Mutating a minibinder against a Clostridium botulinum ComF family protein

Target (possibly a single domain of the protein): ISLVSSVYYSGNVKELILKLKYKSEFISGKAFINYMMDTIDIHHIKFDIITYVPSSKKALKERGYNQGEYLAKLVAEKTNKKVVKVLEKSKKTKDQIGLTKNQRWENLKNSFKCVDINKIQGKNILLVDDVLTTGATTFYCSKEMILNGAKDVSILTVAKSTL

Starting minibinder, 93 residues: EAVVIYRRNLTLRDANGNEVEVDLQVERQLRRDDDDDDDDDLYDFVIRVTRRDPNGDNPIAITIYIAGAAYSEDEPEDKQDIARQIARELAEN

Co-folded model of the target and the binder:
Amino acid sequence: ISLVSSVYYSGNVKELILKLKYKSEFISGKAFINYMMDTIDIHHIKFDIITYVPSSKKALKERGYNQGEYLAKLVAEKTNKKVVKVLEKSKKTKDQIGLTKNQRWENLKNSFKCVDINKIQGKNILLVDDVLTTGATTFYCSKEMILNGAKDVSILTVAKSTL
Amino acid sequence: EAVVIYRRNLTLRDANGNEVEVDLQVERQLRRDDDDDDDDDLYDFVIRVTRRDPNGDNPIAITIYIAGAAYSEDEPEDKQDIARQIARELAEN
């Protein structure tokens, strides 16, 4: 079972590992949830509701699901909290490959809008995403929720090395 | 046990030119290693960035928890860069 976690990316092996991981993600969800639950417990993360970083429409069509939403639902089962969709992408963004750090931040500025703002008013929010890269996505998602009345946002990601 | 691996206190300016204080911190927490046959331990990283206005009331904080990172692949400098960028964006708001 730990075979995927001990095989790191090198050329063609990288592409194969990514495909196997996506095919077996629901099977391996327990391993990821254990990491996330341990992190919540160790750091005493407090939250009232759980939300996730929205996927692009293209990513949903290609993969069939939102990885962050999947992880958020597993956390919700273990914490007896609700998952609420409160964010969506509001504009098409450029592919981040080849962009500088500053270009990636500018690319994502104003890219997210809250939906269902009544559900986040005064709430401590756990924002779940699968991979942290530059932090721009999670920052602008958090900013949008805070501007619409969220009390606090804690961001929880899974490390790239565990994928 | 958590270890602070990067900490800075910055005096930055907001959009109006007023000084704001921004504390930024990266923590590393060793997770239990279930298997010793690879070279990397697993860690949690926590990025904390806190903006304080001059009187210190109503601070704004961003906290990012990164679960299960392999230390050699997730270099601490990447987390430091993320913290610094968040500090700049948080100051300008």
């Amino acid at each position: 079972i730990s075979l995927v976690s001990s095989v790191y990316y090198s050329g063609n092996v990288k592409e194969l590992i990514l495909k196997l991981k996506y095919k077996s993600e629901f099977i391996s969800g327990k391993a990821f949830i254990n990491y996330m639950m341990d992190t919540i417990d160790i750091h005493h993360i407090k939250f009232d509701i759980i939300t996730y970083v929205p996927s692009s429409k293209k990513a949903l069509k290609e993969r069939g699901y939102n990885q962050g939403e999947y992880l958020a639902k597993l956390v919700a089962e273990k914490t007896n909290k609700k998952v609420v969709k409160v964010l969506e992408k509001s504009k098409k963004t450029k592919d981040q490959i080849g962009l500088t750090k500053n270009q990636r931040w500018e690319n994502l500025k104003n890219s997210f809008k809250c939906v269902d703002i009544n559900k986040i008013q005064g709430k401590n929010i756990l924002l779940v995403d699968d991979v942290l890269t530059t932090g721009a996505t999670t920052f602008y998602c958090s900013k949008e929720m805070i501007l619409n009345g969220a009390k606090d946002v804690s961001i929880l990601t899974v490390a790239k090395s565990t994928l | 046990e958590a270890v602070v691996i990067y900490r800075r206190n910055l005096t930055l300016r907001d959009a109006n030119g007023n000084e704001v204080e921004v504390d930024l911190q990266v923590e590393r927490q060793l997770r239990r290693d279930d298997d010793d046959d690879d070279d990397d331990d697993l860690y949690d990283f926590v990025i904390r960035v806190t903006r304080r206005d001059p009187n210190g009331d109503n601070p704004i904080a961003i906290t990012i928890y990164i679960a299960g990172a392999a230390y050699s692949e997730d270099e601490p400098e990447d987390k430091q860069d993320i913290a610094r960028q968040i500090a700049r964006e948080l100051a300008e708001n």

Below, names such as F139 always denote target residues, while binder residues are given by position. In the starting model, the binder's fourth strand paired with the target strand running from I155 to A159. On one side, the binder met a helix bearing Y35, T39 and H43. On the other, its own helix lay against W105, F139, Y140 and K143.

Nothing was measured in a lab: all structures were predicted, and each effect was called from the computed interface. Each mutant was compared with the parent sequence, meaning the best design up to that point.

1. The first mutant had R to P at position 32, I to M at 64 and A to E at 70. The arginine had no stable contact, the isoleucine packed against L132 and I155, and the alanine's backbone hydrogen-bonded to S161. By the model, this mutant was far more likely to bind, and it became the parent sequence. The methionine kept only I155, while the proline and glutamate made glancing contacts. Elsewhere, positions 60 and 62 settled on I146 and position 63 paired with V153, so a longer strand pairing may explain the gain.

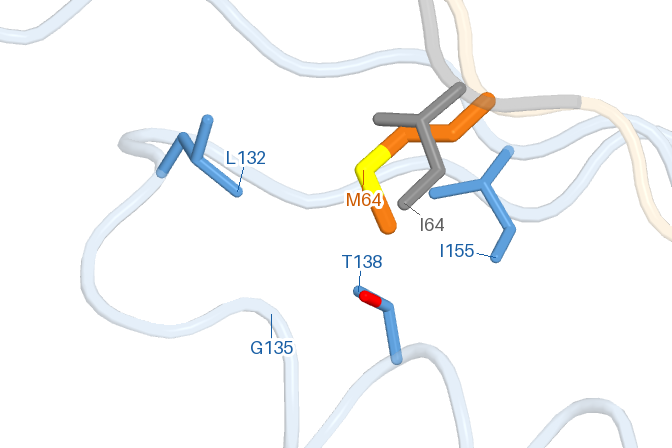
The binder's I to M at position 64 near L132 and I155, with the old side chain gray, the new one orange and target residues blue. Dashes in these pictures mark polar contacts in a single prediction; the description keeps to bonds found in a majority of the models.

2. Next came A to T at position 61, G to A at 68 and A to P at 69. The alanines had brushed the target near V153 and A159 respectively, and the glycine's backbone had bonded to T162. The predicted effect was strongly negative. The binder shifted toward I1 and S6 to Y8, losing its I146 packing and V153 pairing. Proline lacks a backbone NH and alanine is less flexible than glycine, so the strand's end may have fitted poorly.

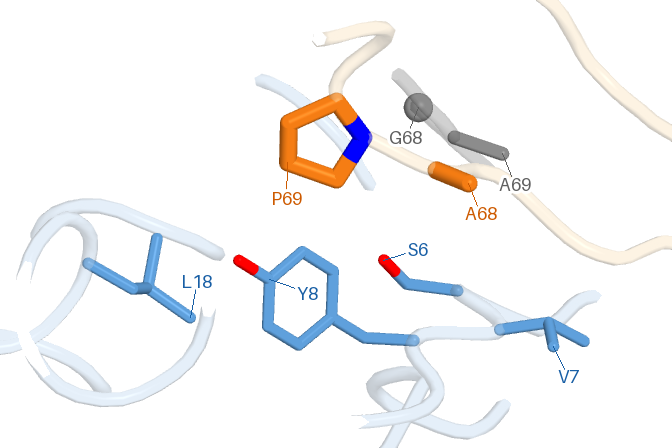
G to A at position 68 and A to P at 69 near S6, V7 and Y8, with the old binder laid onto the new pose.

3. This mutant combined D to E at position 44, I to Y at 62, T to F at 63 and Q to K at 85. The old residues had, in order, bonded to T39 and H43, packed against F139 and I146, paired with V153 and I155, and leaned on W105. It was predicted to be far less likely to bind. The model could not place it reliably; two new aromatic rings may have crowded the pairing strand.

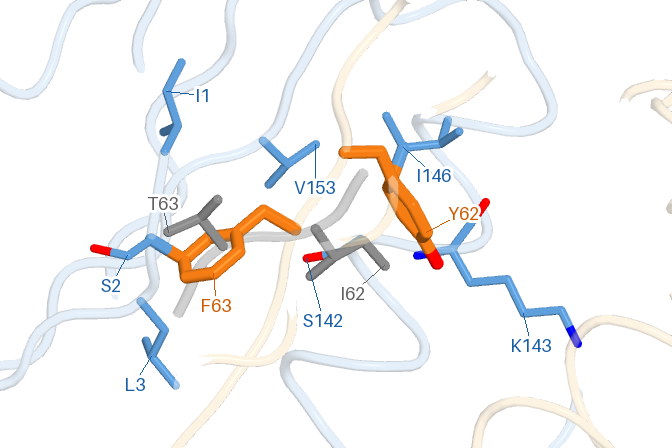
I to Y at position 62 and T to F at 63, with S142, K143, I146 and V153.

4. Here the mutations were L to I at position 42, E to L at 75 and E to D at 89. The first two sites had only grazed the target, whereas glutamate 89 packed against W105, F139 and Y140 and hydrogen-bonded to Y140 and K143. The set was expected to reduce affinity sharply. The binder moved, and the aspartate retained only packing on K143. Being one carbon shorter, it plausibly could not span the same partners.

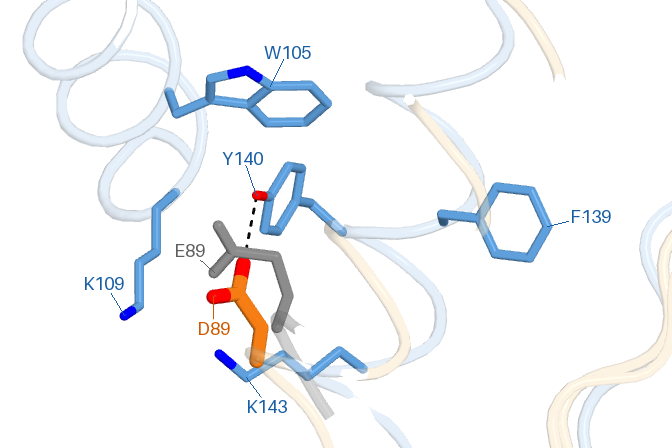
E to D at position 89, with W105, F139, Y140 and K143.

5. The next set was I to N at position 60, A to L at 67 and I to M at 86. These sites had touched I146, Y35 and T39, and W105 and F139, respectively. The predicted effect was positive, and all three were carried forward. The asparagine kept I146 and added a hydrogen bond to the K151 backbone, while position 61 gained bonds to D152 and V153. The leucine packed against T39 and T157, and the methionine against F139. A better secured start to the strand was one possible cause.

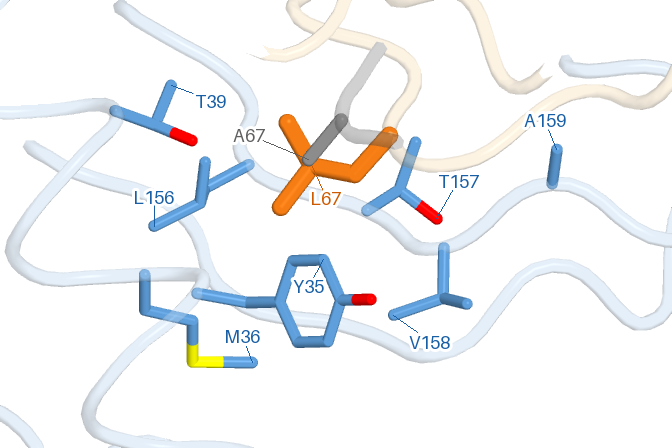
A to L at position 67, with Y35, T39, T157 and A159.

6. R to L at position 31 was tried with Q to I at 85, M to L at 86 and E to D at 89. The arginine had contacted Y35 and T39, the glutamine W105 and the methionine F139, while the glutamate now also formed salt bridges with K109 and K143. Together they were expected to hurt badly. No dependable complex emerged, perhaps because contacts on both flanks of the strand were disturbed at once.

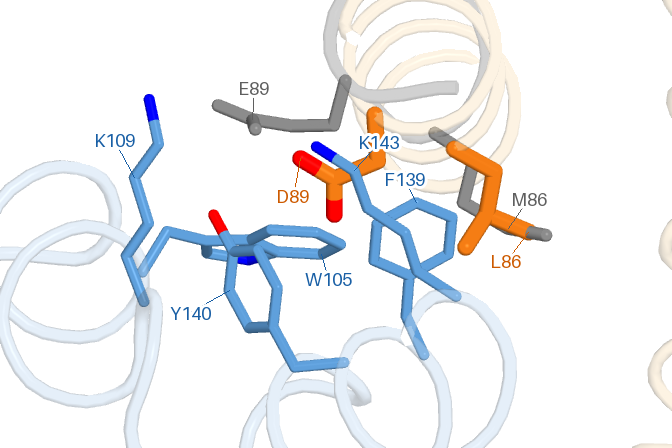
E to D at position 89 and M to L at 86 near W105, F139 and K143, with the mutant laid onto the earlier pose.

7. Another mutant carried I to L at position 66, A to K at 69 and E to D at 89. The isoleucine had packed against A159, the alanine had skimmed it, and the glutamate had bridged K109 and K143. Binding became much less likely, by the model. The aspartate held K109 but lost the K143 salt bridge and Y140 packing. The leucine and lysine contacted L163, and position 65 lost its pairing with T157, suggesting that the strand had loosened too.

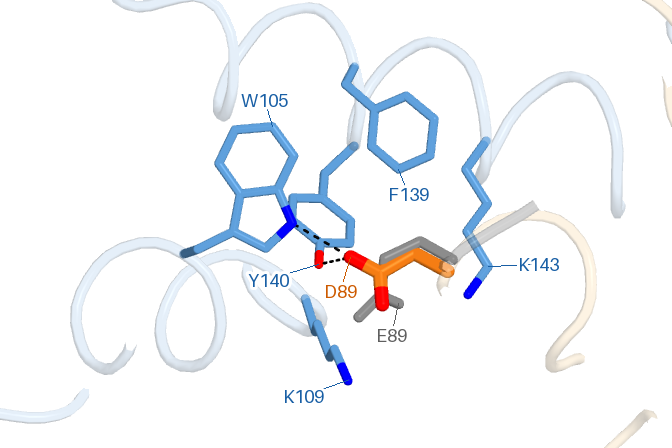
E to D at position 89, with K109, F139, Y140 and K143.

8. Then came V to I at position 46, A to T at 61, D to A at 78 and Q to R at 85. The valine had barely reached H43, the alanine's backbone bonded to D152 and V153, the aspartate bridged K101, and the glutamine rested on W105. These were expected to enhance affinity, giving a new parent sequence. The isoleucine packed against H43, and the arginine kept W105 while bonding to N102. Threonine, which favors strands, preserved the backbone bonds. These features apparently outweighed the lost K101 salt bridge.

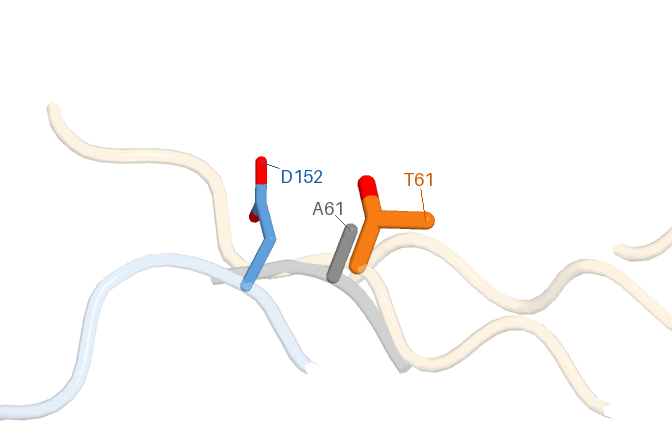
A to T at position 61, beside D152.

9. This mutant had R to A at position 31, A to P at 69 and K to Y at 79. The arginine had bonded to Y9 and T39 and packed against Y9 and Y35; the other two had little or no contact. The predicted effect was negative. The new alanine kept only Y35, and the proline and tyrosine just grazed A159. Losing the arginine's hydrogen bonds may have mattered, though proline 69 had also appeared in mutant 2.

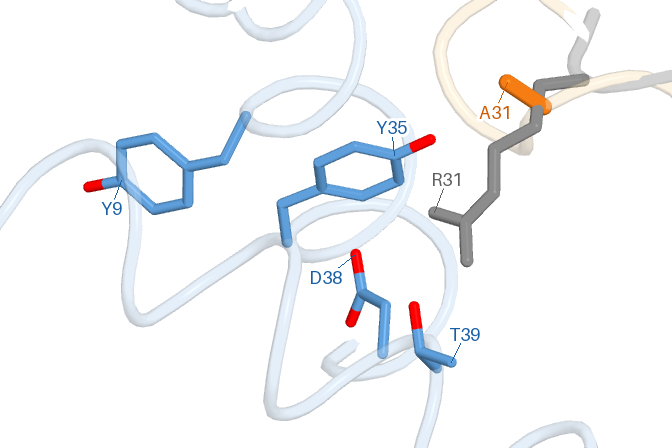
R to A at position 31, with Y9, Y35, D38 and T39.

10. P to A at position 32 accompanied L to E at 67 and E to K at 70. The proline had brushed Y9, the leucine packed against Y35 and T39 while pairing with T157 and A159, and the glutamate contacted L18 and Y22. The model rated this mutant less likely to bind. Glutamate 67 bonded to T39 but lost the backbone pairing, and the other two made no lasting contact. A charge was probably unwelcome in this sheltered spot.

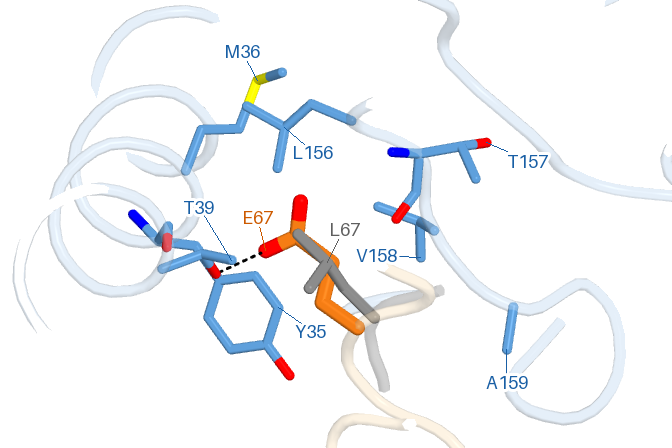
L to E at position 67, with Y35, T39, T157 and V158.

11. The mutations here were R to K at position 31, E to T at 92 and N to Y at 93. The arginine had engaged Y9, Y35 and T39, the glutamate K109, and the asparagine L147. Predicted binding was essentially unchanged, so the parent sequence stayed. The lysine only skimmed Y35 and I42, the threonine bonded to K143, and the tyrosine covered I146 and L147. Either gains offset losses, or the arginine's bonds were dispensable.

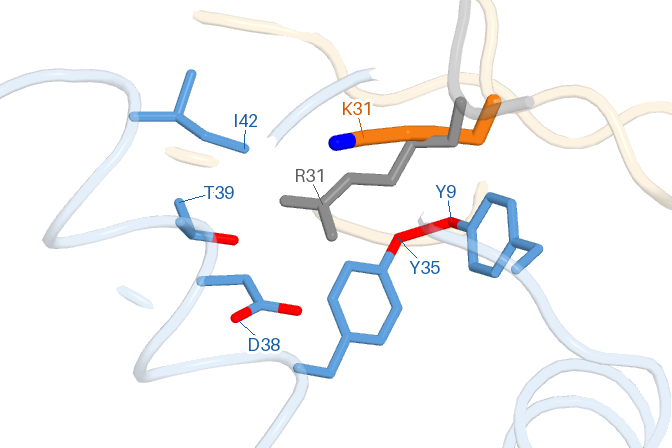
R to K at position 31, with Y9, Y35, T39 and I42.

12. Next were D to T at position 34, D to S at 35, D to N at 40 and A to E at 78. Position 34 had grazed Y9 to G11, the backbone at 40 had bonded to K14, and the others had no stable contact. The predicted effect was neutral. The three new loop residues made no persistent contacts, and the glutamate just brushed K101 and T133, suggesting that these sites were peripheral.

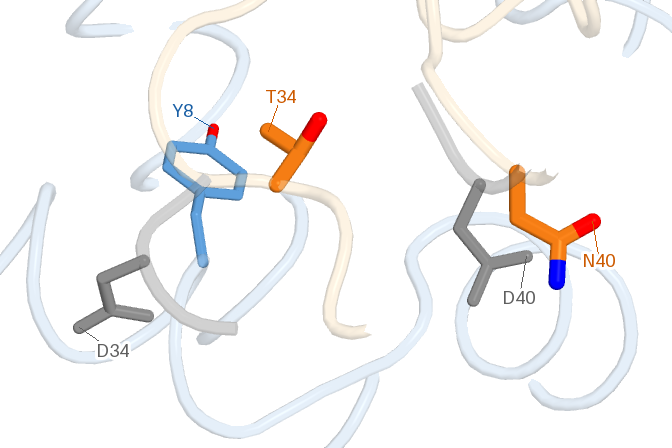
D to T at position 34 and D to N at 40, with Y8 and the old binder laid onto the new pose.

13. This set comprised Q to D at position 29, D to R at 34 and E to Q at 75. The glutamine had bonded to H43, and the two acids had touched the target only lightly. It was expected neither to help nor to hurt. Aspartate 29 kept the H43 bond, the arginine's backbone bonded to Y8, and glutamine 75 had no regular partner. Even a charge reversal seemed tolerable in this loop.

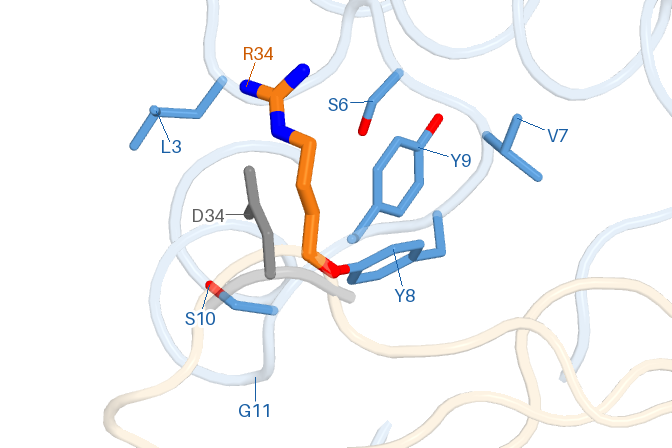
D to R at position 34, with Y8, Y9, S10 and G11.

14. I to Q at position 62 was combined with L to F at 67 and L to F at 90. The isoleucine had packed against F139, S142 and I146, leucine 67 against Y35 and T39, and leucine 90 against F139. A large loss of affinity was predicted. The binder had no reliable placement. A polar group on a hydrophobic patch, or bulky rings in snug sites, could have been responsible.

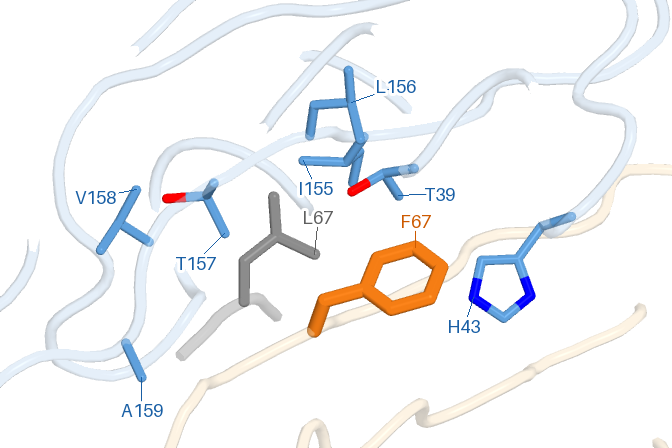
L to F at position 67 near T39, T157 and A159, with the mutant laid onto the earlier pose.

15. Another mutant had D to E at position 33, D to M at 35 and E to V at 89. Aspartate 33 had bridged K14, position 35 had no partner, and the glutamate had bridged K109 and K143. These mutations were expected to hurt. The valine still packed against the aromatic residues but lost both salt bridges and the Y140 bond, suggesting that packing alone was insufficient. Glutamate 33 also left K14 and sat near the like-charged D38.

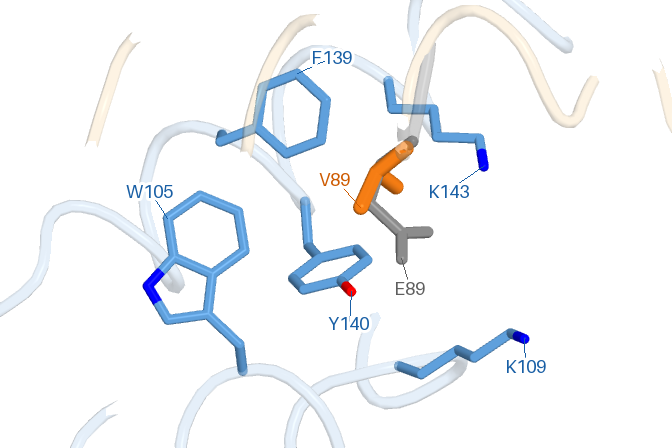
E to V at position 89, with W105, K109, F139, Y140 and K143.

16. Then came D to Y at position 33, L to T at 67 and R to F at 85. The aspartate had bridged K14, the leucine contacted Y35 and T39, and the arginine N102 and W105. The mutant was about as likely to bind, by the model, and was not kept. The tyrosine grazed Y9 and the phenylalanine had no stable contact. The threonine preserved the strand pairing and added hydrogen bonds to Y35 and T157, which may have compensated.

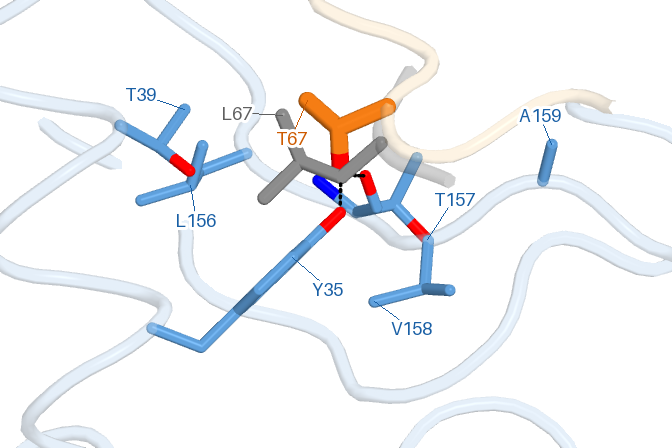
L to T at position 67, with Y35, T39, T157 and A159.

17. D to S at position 37 came with I to V at 46, N to G at 60 and E to T at 89. The aspartate had no partner, the isoleucine packed against H43, the asparagine bonded to the A150 and K151 backbones, and the glutamate bridged K109 and K143. The predicted effect was heavily negative. The valine and glycine barely reached the target, and the threonine lost both salt bridges and the Y140 bond. Several anchors had probably weakened together.

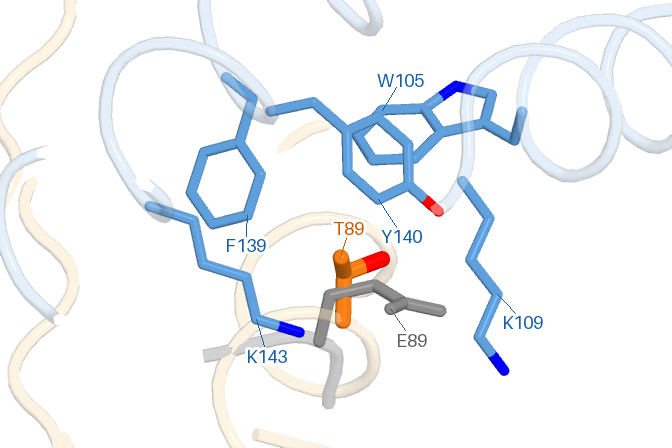
E to T at position 89, with K109, F139, Y140 and K143.

18. This mutant had I to S at position 62, I to V at 66 and E to W at 92. The first isoleucine had packed against F139, S142 and I146, the second against L132 and A159, and the glutamate had bridged K109. It was expected to reduce affinity greatly. No trustworthy complex was found. Serine probably left the patch around I146 unfilled, although the other mutations could have contributed.

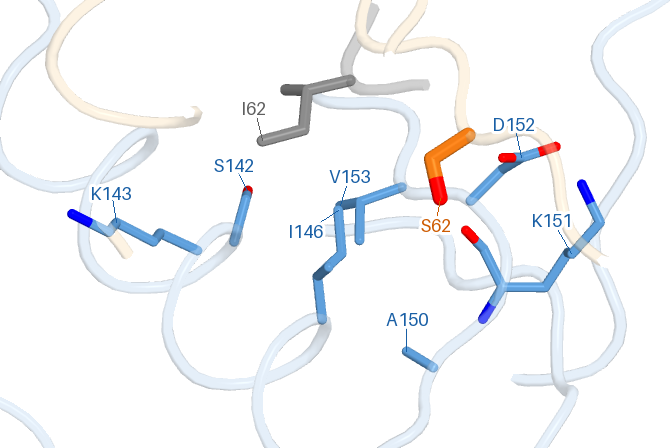
I to S at position 62 near S142, K143 and I146, with the mutant laid onto the earlier pose.

The best design was mutant 8, which included the mutations of mutants 1 and 5. It had a confidently modelled interface and was predicted to be far more likely to bind than the starting design.

Final sequence: EAVVIYRRNLTLRDANGNEVEVDLQVERQLRPDDDDDDDDDLYDFIIRVTRRDPNGDNPNTITMYILGAEYSEDEPEAKQDIARRMARELAEN

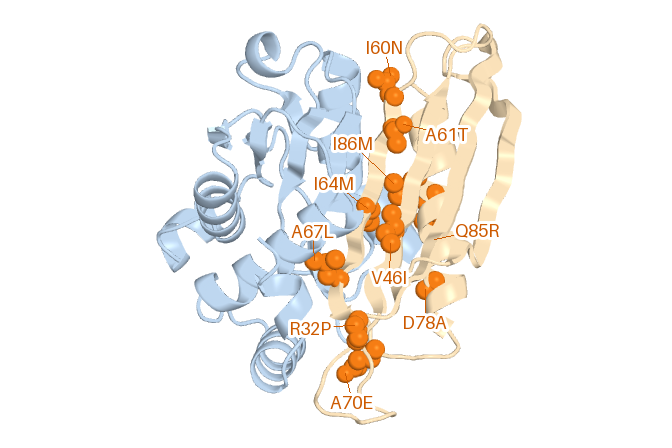
The final complex, with the target pale blue, the binder pale orange and side chains that differ from the start as orange spheres.

Mutations always came in groups, so preferences at single positions remain inferences. Above all, the predictions favored a binder strand, positions 61 to 67, paired with the target from V153 to A159. They favored isoleucine at 62 against F139, S142 and I146, since every mutant with tyrosine, glutamine or serine there lost its placement. Position 67 suited a modest, uncharged side chain such as leucine or threonine, rather than glutamate or phenylalanine. The best design also had asparagine at 60 bonding to the target backbone, tyrosine at 65 against T39 and H43, and isoleucine at 66 against L132 and A159.

On the binder's helix, the predictions favored glutamate at 89, long enough to reach K109, Y140 and K143, with methionine at 86 and leucine at 90 covering F139. Positions 34, 35 and 40 in the acidic loop looked permissive. The model's results argued against shortening or neutralizing position 89, putting proline at 69, or adding bulky rings at 62, 63 or 67.